# Mutating a minibinder against an Enterobacteriaceae dehydrogenase

The target was a dehydrogenase from Enterobacteriaceae, or possibly one domain of it: MKSILIEKPNQLAIVEREIPTPSAGEVRVKVKLAGICGSDSHIYRGHNPFAKYPRVIGHEFFGVIDAVGEGVESARVGERVAVDPVVSCGHCYPCSIGKPNVCTTLAVLGVHADGGFSEYAVVPAKKCVENS

The starting binder was 64 residues long: QPDLGLYILEGVHKKTGKPVTAFVLAMRDSKIASKLYADEDGNDVDEDDVDTSADEVIEKFFNQ

Predicted starting complex, target first:
Amino acid sequence: MKSILIEKPNQLAIVEREIPTPSAGEVRVKVKLAGICGSDSHIYRGHNPFAKYPRVIGHEFFGVIDAVGEGVESARVGERVAVDPVVSCGHCYPCSIGKPNVCTTLAVLGVHADGGFSEYAVVPAKKCVENS
Amino acid sequence: QPDLGLYILEGVHKKTGKPVTAFVLAMRDSKIASKLYADEDGNDVDEDDVDTSADEVIEKFFNQ
């Protein structure tokens, strides 16, 4: 699959990568739409201190679920979804008391983890909202 | 022909003469392009204030 990779500040490449397999609780999304915004330009220019390079950017993306990992219903394959890029770990104290918005290891897809500027993205199933 | 293209275009702000960067994400399968113009500090710049145009790049991408 092709991905748009920021290797380091001001260095962009289109790279060929293996199509990922979703792990337990994850899905693979075939990316159909992606947005670009100011936070993507900050990562490209090295102006985001939380960005970890190399990075596939993109935190605003939509697509179709084409594979599911263990514990995810196979009936979700074919769903058109919007991806919520803000991922809580699910096992820290804030997450355990139902406050995932203050997760101690909160990760944003396209910032801390690879995002949606790719033909495929692997994301937590709970972050994929069926798009009406 | 790639299904995704990201293009970085360097231009200048029409009023200030300072550098402006255009970021163009083009998606062949959806036939959609997203555009962002940012100054050297990463602030958004209005497309009408920039001397560079993404339209030619977007057209070439979709006509490949």
């Amino acid at each position: 699959m092709k991905s748009i990779l920021i290797e380091k500040p001001n260095q962009l490449a289109i790279v060929e990568r293996e199509i990922p397999t979703p792990s337990a609780g994850e899905v693979r999304v075939k990316v159909k739409l992606a947005g670009i915004c100011g936070s993507d330009s900050h990562i490209y220019r090295g102006h985001n201190p939380f960005a970890k390079y190399p990075r596939v950017i993109g935190h605003e993306f939509f697509g179709v679920i084409d594979a599911v990992g263990e514990g995810v219903e196979s009936a979700r394959v074919g769903e058109r979804v919007a991806v919520d890029p803000v991922v809580s770990c699910g096992h820290c104290y804030p997450c355990s008391i139902g406050k995932p918005n203050v997760c101690t290891t909160l990760a944003v897809l396209g910032v801390h983890a690879d995002g949606g500027f790719s033909e495929y993205a692997v994301v937590p199933a709970k972050k994929c909202v069926e798009n009406s | 022909q790639p299904d995704l293209g990201l293009y970085i275009l360097e231009g200048v702000h029409k009023k200030t003469g300072k550098p402006v960067t255009a970021f163009v994400l083009a998606m062949r399968d959806s036939k959609i392009a997203s555009k962002l113009y940012a100054d050297e500090d990463g602030n958004d710049v209005d497309e009408d204030d920039v001397d560079t145009s993404a339209d030619e790049v977007i057209e070439k991408f979709f006509n490949q």

The site on the target included a strand running from K30 to G35, a loop carrying I36 and C37, and a helix presenting G38, S41, H42, Y44 and R45. Other strands supplied K2, S3, I4, L12, I14 and F62, and a loop added G116 to E119.

Every structure and effect on binding described here was computed, not measured. Each design was made from, and compared with, the best one so far, called the parent sequence.

## Design 1: S34M

Binder S34, in the third strand, became a longer, nonpolar methionine. The starting binder could not be placed reliably on the target, so the serine had no known partners. What S34M produced was weaker predicted binding. The variant's placement was also uncertain, leaving no contacts to explain the result.

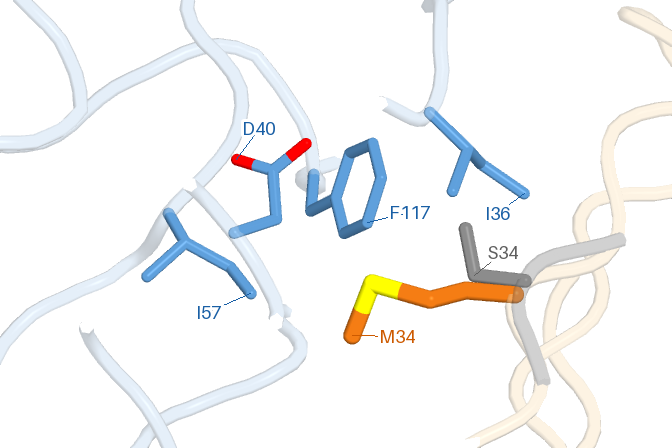
S34M with the old binder laid onto the new pose, showing the old side chain in gray, the new one in orange and target I36, D40, I57 and F117 in blue. Dashes in these pictures mark polar contacts in a single prediction; the text goes by what most predictions agree on, which may be fewer bonds.

## Design 2: T21D, F23T and S34Y

The binder's second strand gained a charge through T21D and lost a ring through F23T, while S34Y added a ring to the third. Predicted affinity decreased relative to the parent sequence. Without a dependable model of the complex, no single mutation could be blamed.

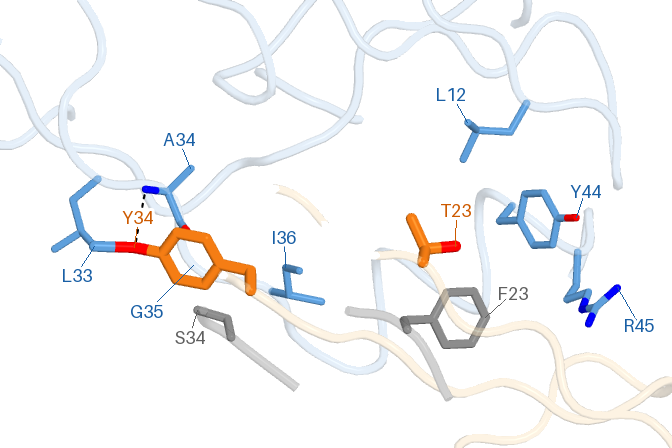
S34Y and F23T, with target L12, L33 to I36, Y44 and R45.

## Design 3: L6F, F23K and D29S

L6F enlarged a side chain in the binder's first strand, F23K put a positive charge in the second, and D29S removed a negative charge from a loop. This variant was predicted to bind worse. How it sat on the target remained unresolved.

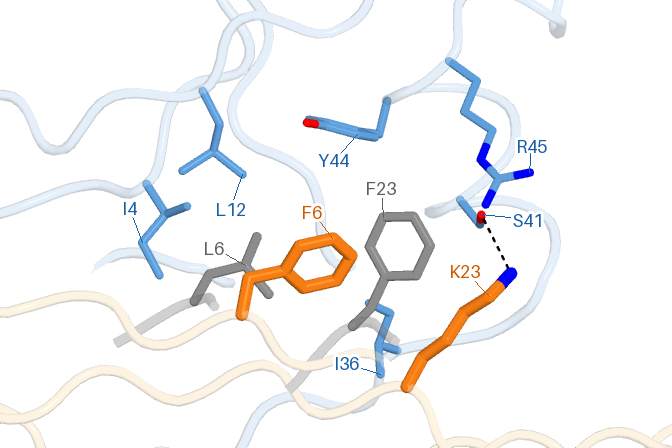
F23K and L6F, with target I4, L12, I36, S41, Y44 and R45.

## Design 4: L25F

Binder L25, in the second strand, traded its branched side chain for an aromatic one. The result was essentially unaltered binding in the prediction. The ring brought no well-defined binding mode, and the leucine stayed.

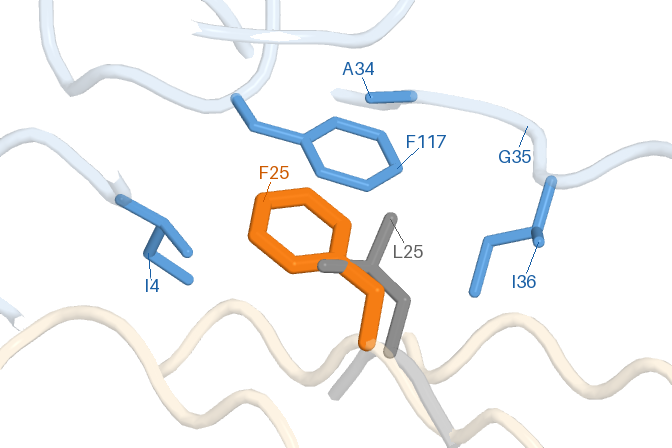
L25F, with target I4, A34, G35, I36 and F117.

## Design 5: M27L

Further along that strand, the binder's flexible M27 became leucine, a hydrophobic residue of similar size. Computed affinity roughly matched that of the parent sequence. The complex was still ill-defined, and the mutation was not kept.

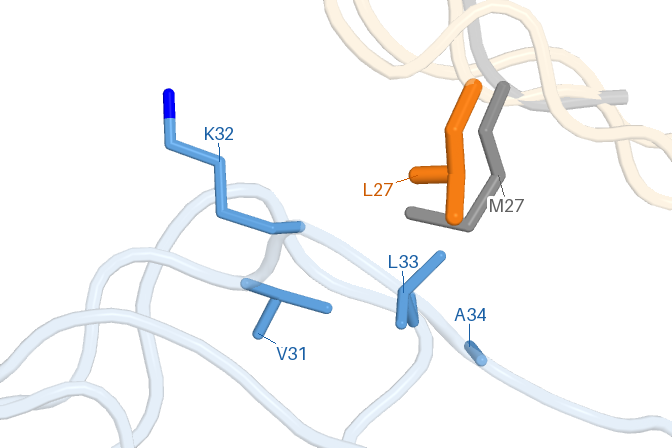
M27L, with target V31, K32, L33 and A34.

## Design 6: L4Y, M27S, S34F and K35F

Aromatic rings replaced binder L4 in the first strand and S34 and K35 in the third, while M27 shrank to serine. The variant bound worse in the calculation. Neither version had a trustworthy placement, so the cause was unclear.

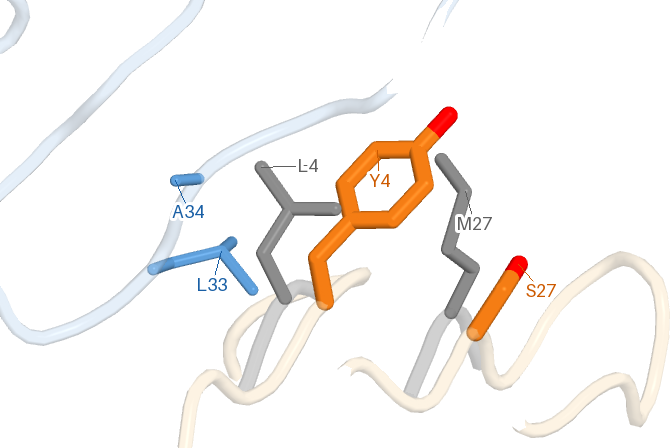
L4Y and M27S, with the old binder laid onto the new pose and target L33 and A34 drawn.

## Design 7: M27F

Binder M27, still without identifiable partners, became phenylalanine. What M27F produced was far tighter predicted binding, and this design became the parent sequence.

The binder now had a credible position, with F27 lying against target V31, K32, L33 and A34. A broad, rigid ring probably covered this stretch of strand in a way that methionine and leucine could not. Since leucine had made little difference, hydrophobicity alone seemed insufficient.

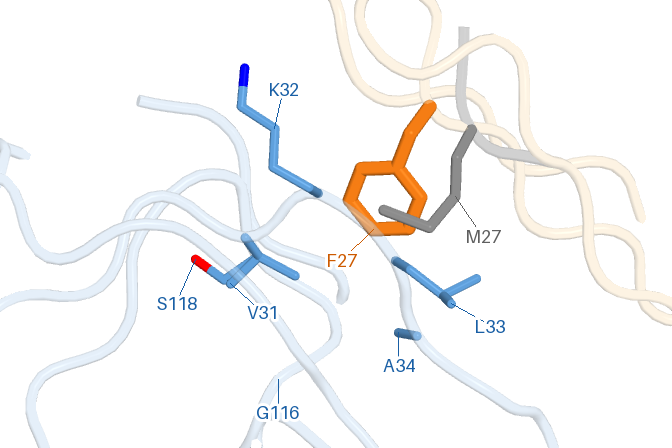
M27F, with target V31 to A34, G116 and S118.

## Design 8: D3N, F23W and K31R

Binder D3, in a loop, sat near the like-charged target E119. Binder F23 rested against target S41 and Y44, while K31, in the third strand, had no steady partner. With D3N, F23W and K31R, predicted affinity increased, and all three were carried forward.

N3 made a backbone hydrogen bond with target E119, W23 added target L12 and I36 to the old ring's contacts, and R31 remained unengaged. Elsewhere, binder L4 and L36 gained contacts while L6, I8 and G42 lost some. Relief of charge repulsion and a larger ring were both plausible contributors, but neither was tested alone.

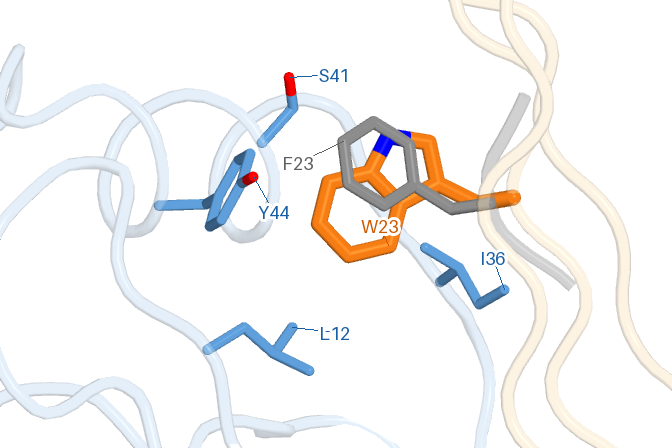
F23W, with target L12, I36, S41 and Y44.

## Design 9: N3D, F27S, D29K and S34L

N3D restored the acid near target E119, and F27S removed the ring from the target strand. D29K reversed a charge that formed salt bridges with target K30 and K32, and S34L removed a hydroxyl bonded to the backbone of target A34. The variant was predicted to bind far worse and could no longer be placed reliably. Any of these changes might have contributed.

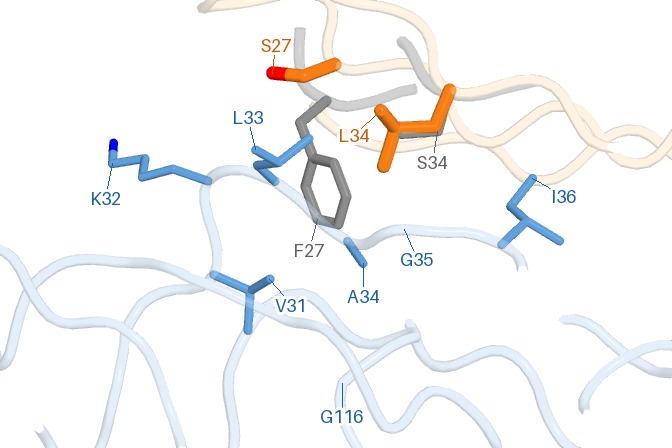
F27S and S34L, with the variant laid onto the earlier design's pose beside target V31 to I36 and G116.

## Design 10: I8W

Binder I8, in the first strand, only grazed target L12. Replacing it with tryptophan produced weaker predicted binding. W8 likewise just brushed L12, so the extra bulk bought no new packing, though the contacts did not explain the decline.

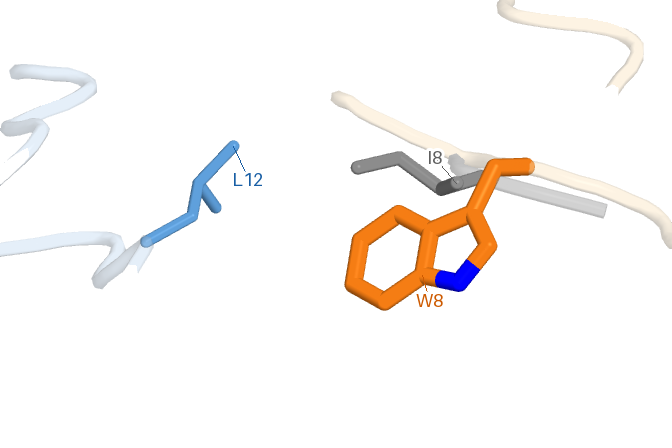
I8W, with target L12.

## Design 11: F27S, S34L and K35Y

F27S and S34L again removed the binder's ring and hydroxyl from the target strand, this time alongside K35Y, at a position that skimmed target I36. Modelled affinity fell sharply, and the binder lost its defined placement. N3 and D29 were intact here, which cast suspicion on the two mutations shared with design 9 without separating them.

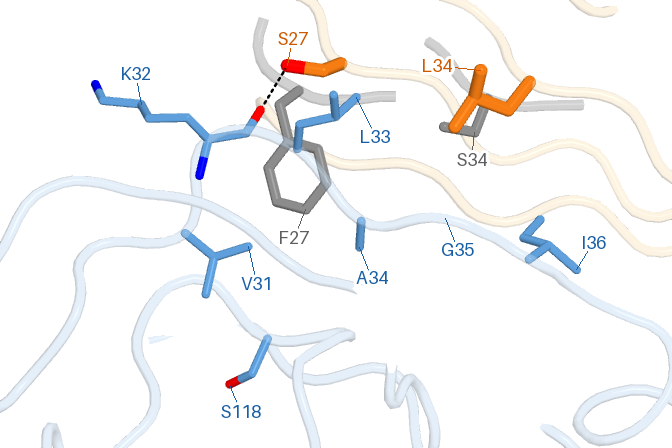
F27S and S34L, with target V31 to I36 and S118.

## Design 12: I32L

Binder I32, in the third strand, leaned against target L33. The I32L variant was predicted to bind better and became the parent sequence.

L32 kept that contact and also reached target F62. Moving the branch point one carbon outward probably suited this hydrophobic patch. Elsewhere, binder D29 lost its salt bridge to target K32, L4 lost touch with target E119, and N3 exchanged its backbone hydrogen bond to E119 for a side-chain one.

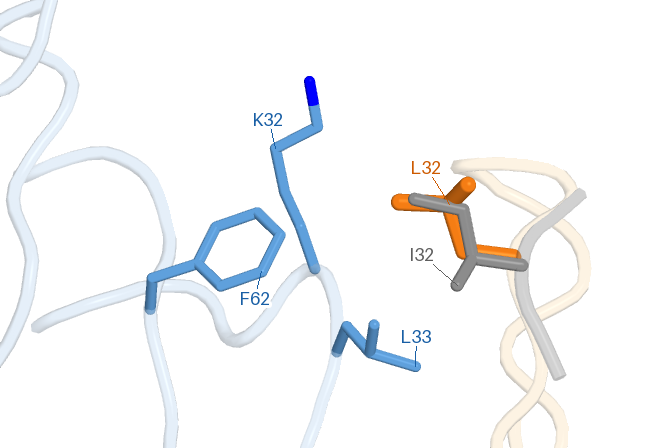
I32L, with target K32, L33 and F62.

## Design 13: A38V

Binder A38, in the third strand, had no consistent contact with the target. What valine produced there was about the same predicted binding. V38 made only glancing contact with target S41 and R45, apparently too little to matter, and the parent sequence was unchanged.

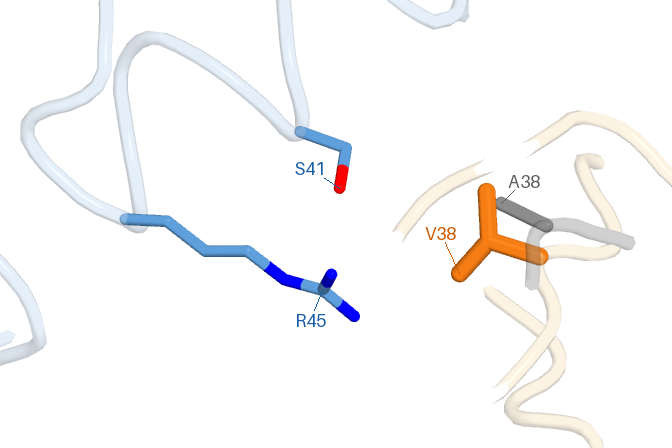
A38V, with target S41 and R45.

## Design 14: D29E, L32K, K35L and S53D

D29E lengthened the binder acid paired with target K30, and L32K replaced the leucine against target L33 and F62. K35L altered a marginal contact with target I36, and S53D changed a loop residue with no steady partner. Predicted affinity decreased.

E29 kept the salt bridge and positions 35 and 53 stayed peripheral, but K32 no longer reached F62, and binder N3 and L4 lost some packing. A charge on the hydrophobic patch was a likely cost, although it was not isolated.

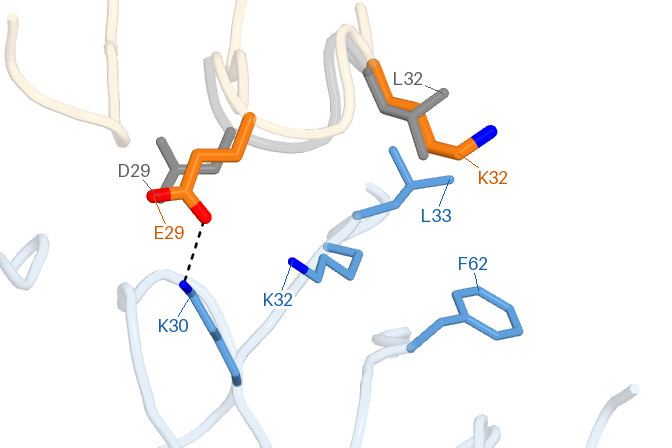
L32K and D29E, with target K30, K32, L33 and F62.

## Design 15: G5E, L6I, A38V and K60R

Binder L6 lay against target I4 and L12, whereas its neighbor G5, along with A38 and the helix residue K60, made no lasting contact. The variant carrying G5E, L6I, A38V and K60R was predicted to bind better, and all four entered the parent sequence.

I6 touched target I14 and F117 as well as I4 and L12, and binder L4 regained target E119. E5 grazed target I14, V38 grazed target S41, and R60 stayed unengaged. Isoleucine's fuller fit in the hydrophobic cluster was a plausible explanation, but only A38V had been tried alone, with little effect.

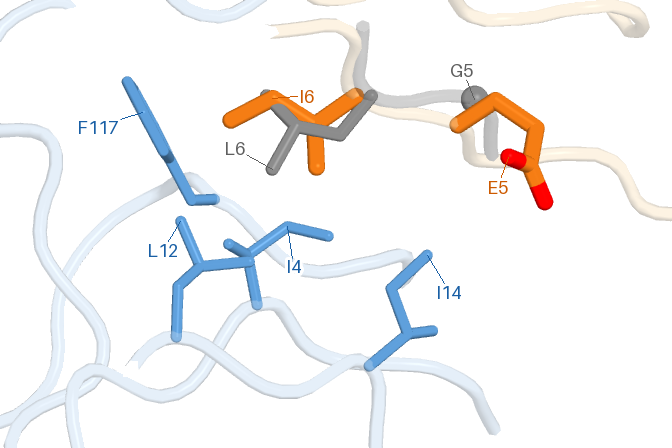
L6I and G5E, with target I4, L12, I14 and F117.

## Design 16: D44Y

Binder D44, in a loop, made faint contact with target G38. A tyrosine there produced weaker computed binding, even though Y44 formed a hydrogen bond to the G38 backbone. The contacts did not account for the loss, a reminder that a new hydrogen bond need not be a net gain.

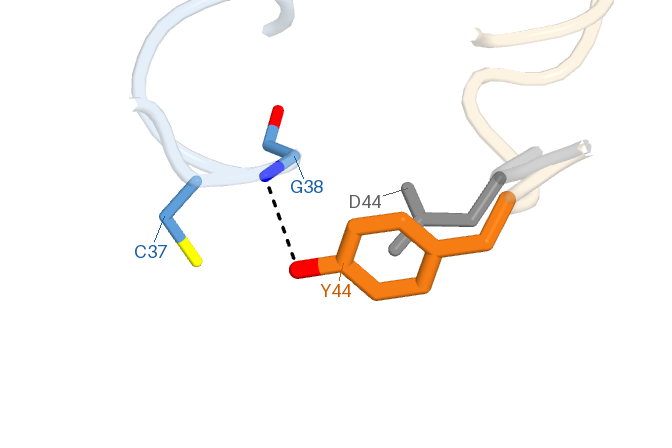
D44Y, with target C37 and G38.

## Design 17: D41N

D41N neutralized a binder loop residue that lightly touched target R45. Predicted affinity was about level with the parent sequence, which was retained. N41 brushed target H42 instead, suggesting that the acid's attraction to R45 had contributed little.

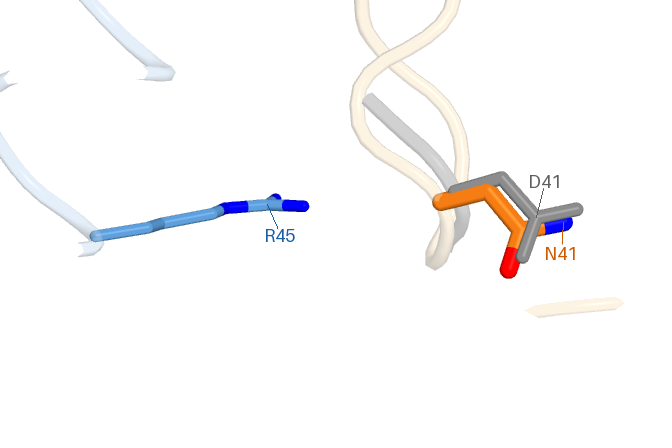
D41N, with target R45.

## Design 18: D29E, L32Y, D41W and G42Q

D29E extended the binder acid near target K30 and E119, and L32Y replaced the leucine on target L33 and F62. D41W and G42Q enlarged loop residues at the fringe of the target helix. The variant was predicted to bind worse.

E29 bridged to both target K30 and K32, and W41 skimmed target H42. Q42 hydrogen-bonded to target S41 and rested against H42 and R45. However, Y32 lost target F62, binder N3 lost its hold on target E119, and L4 lost target K2. Those losses may have outweighed the gains.

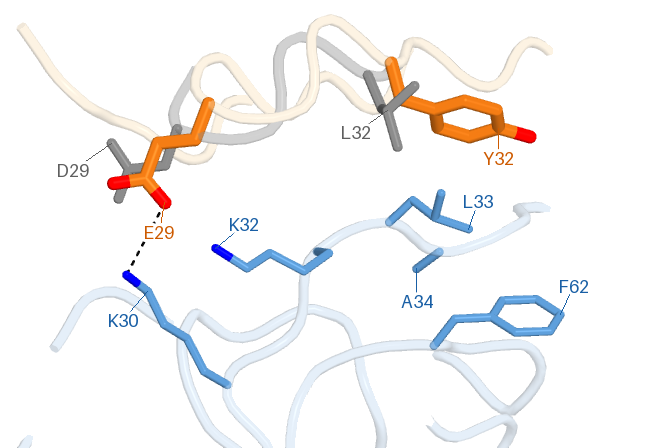
L32Y and D29E, with target K30, K32, L33, A34 and F62.

## The resulting binder

Design 15 was the best overall: QPNLEIYILEGVHKKTGKPVTAWVLAFRDSRLASKLYVDEDGNDVDEDDVDTSADEVIERFFNQ

It carried D3N, G5E, L6I, F23W, M27F, K31R, I32L, A38V and K60R. Its predicted binding was far better than that of the starting binder, and its interface was modelled with confidence.

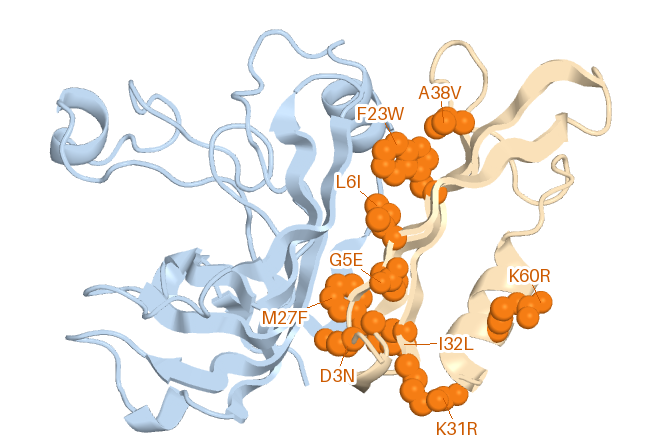
The whole final complex, with the target in pale blue, the binder in pale orange and side chains that differ from the start as orange spheres.

## What this target wants from a binder

The predictions favored a hydrophobic face built from the binder's strands. The clearest preference was phenylalanine at 27, over target V31 to A34, followed by leucine at 32, reaching target L33 and F62. Both were supported by single mutations. Tryptophan at 23, against target I36, S41 and Y44, and isoleucine at 6, among target I4, L12, I14 and F117, were favored only as parts of combinations. Binder L4, L25 and L36 filled out this face.

Around it, the favored design held a neutral amide at 3 for target E119, an acid at 29 for target K30, and serines at 30 and 34 bonded to the backbone of target K32 and A34.

The predictions argued against tryptophan at binder position 8 and tyrosine at 44. They also disfavored combinations that put serine at 27, a bulky residue at 34, threonine or lysine at 23, or lysine or tyrosine at 32. Extra contacts between the binder's 41 to 44 loop and the target helix brought no predicted gain in the designs tried, whereas well-fitted nonpolar side chains on the strands did.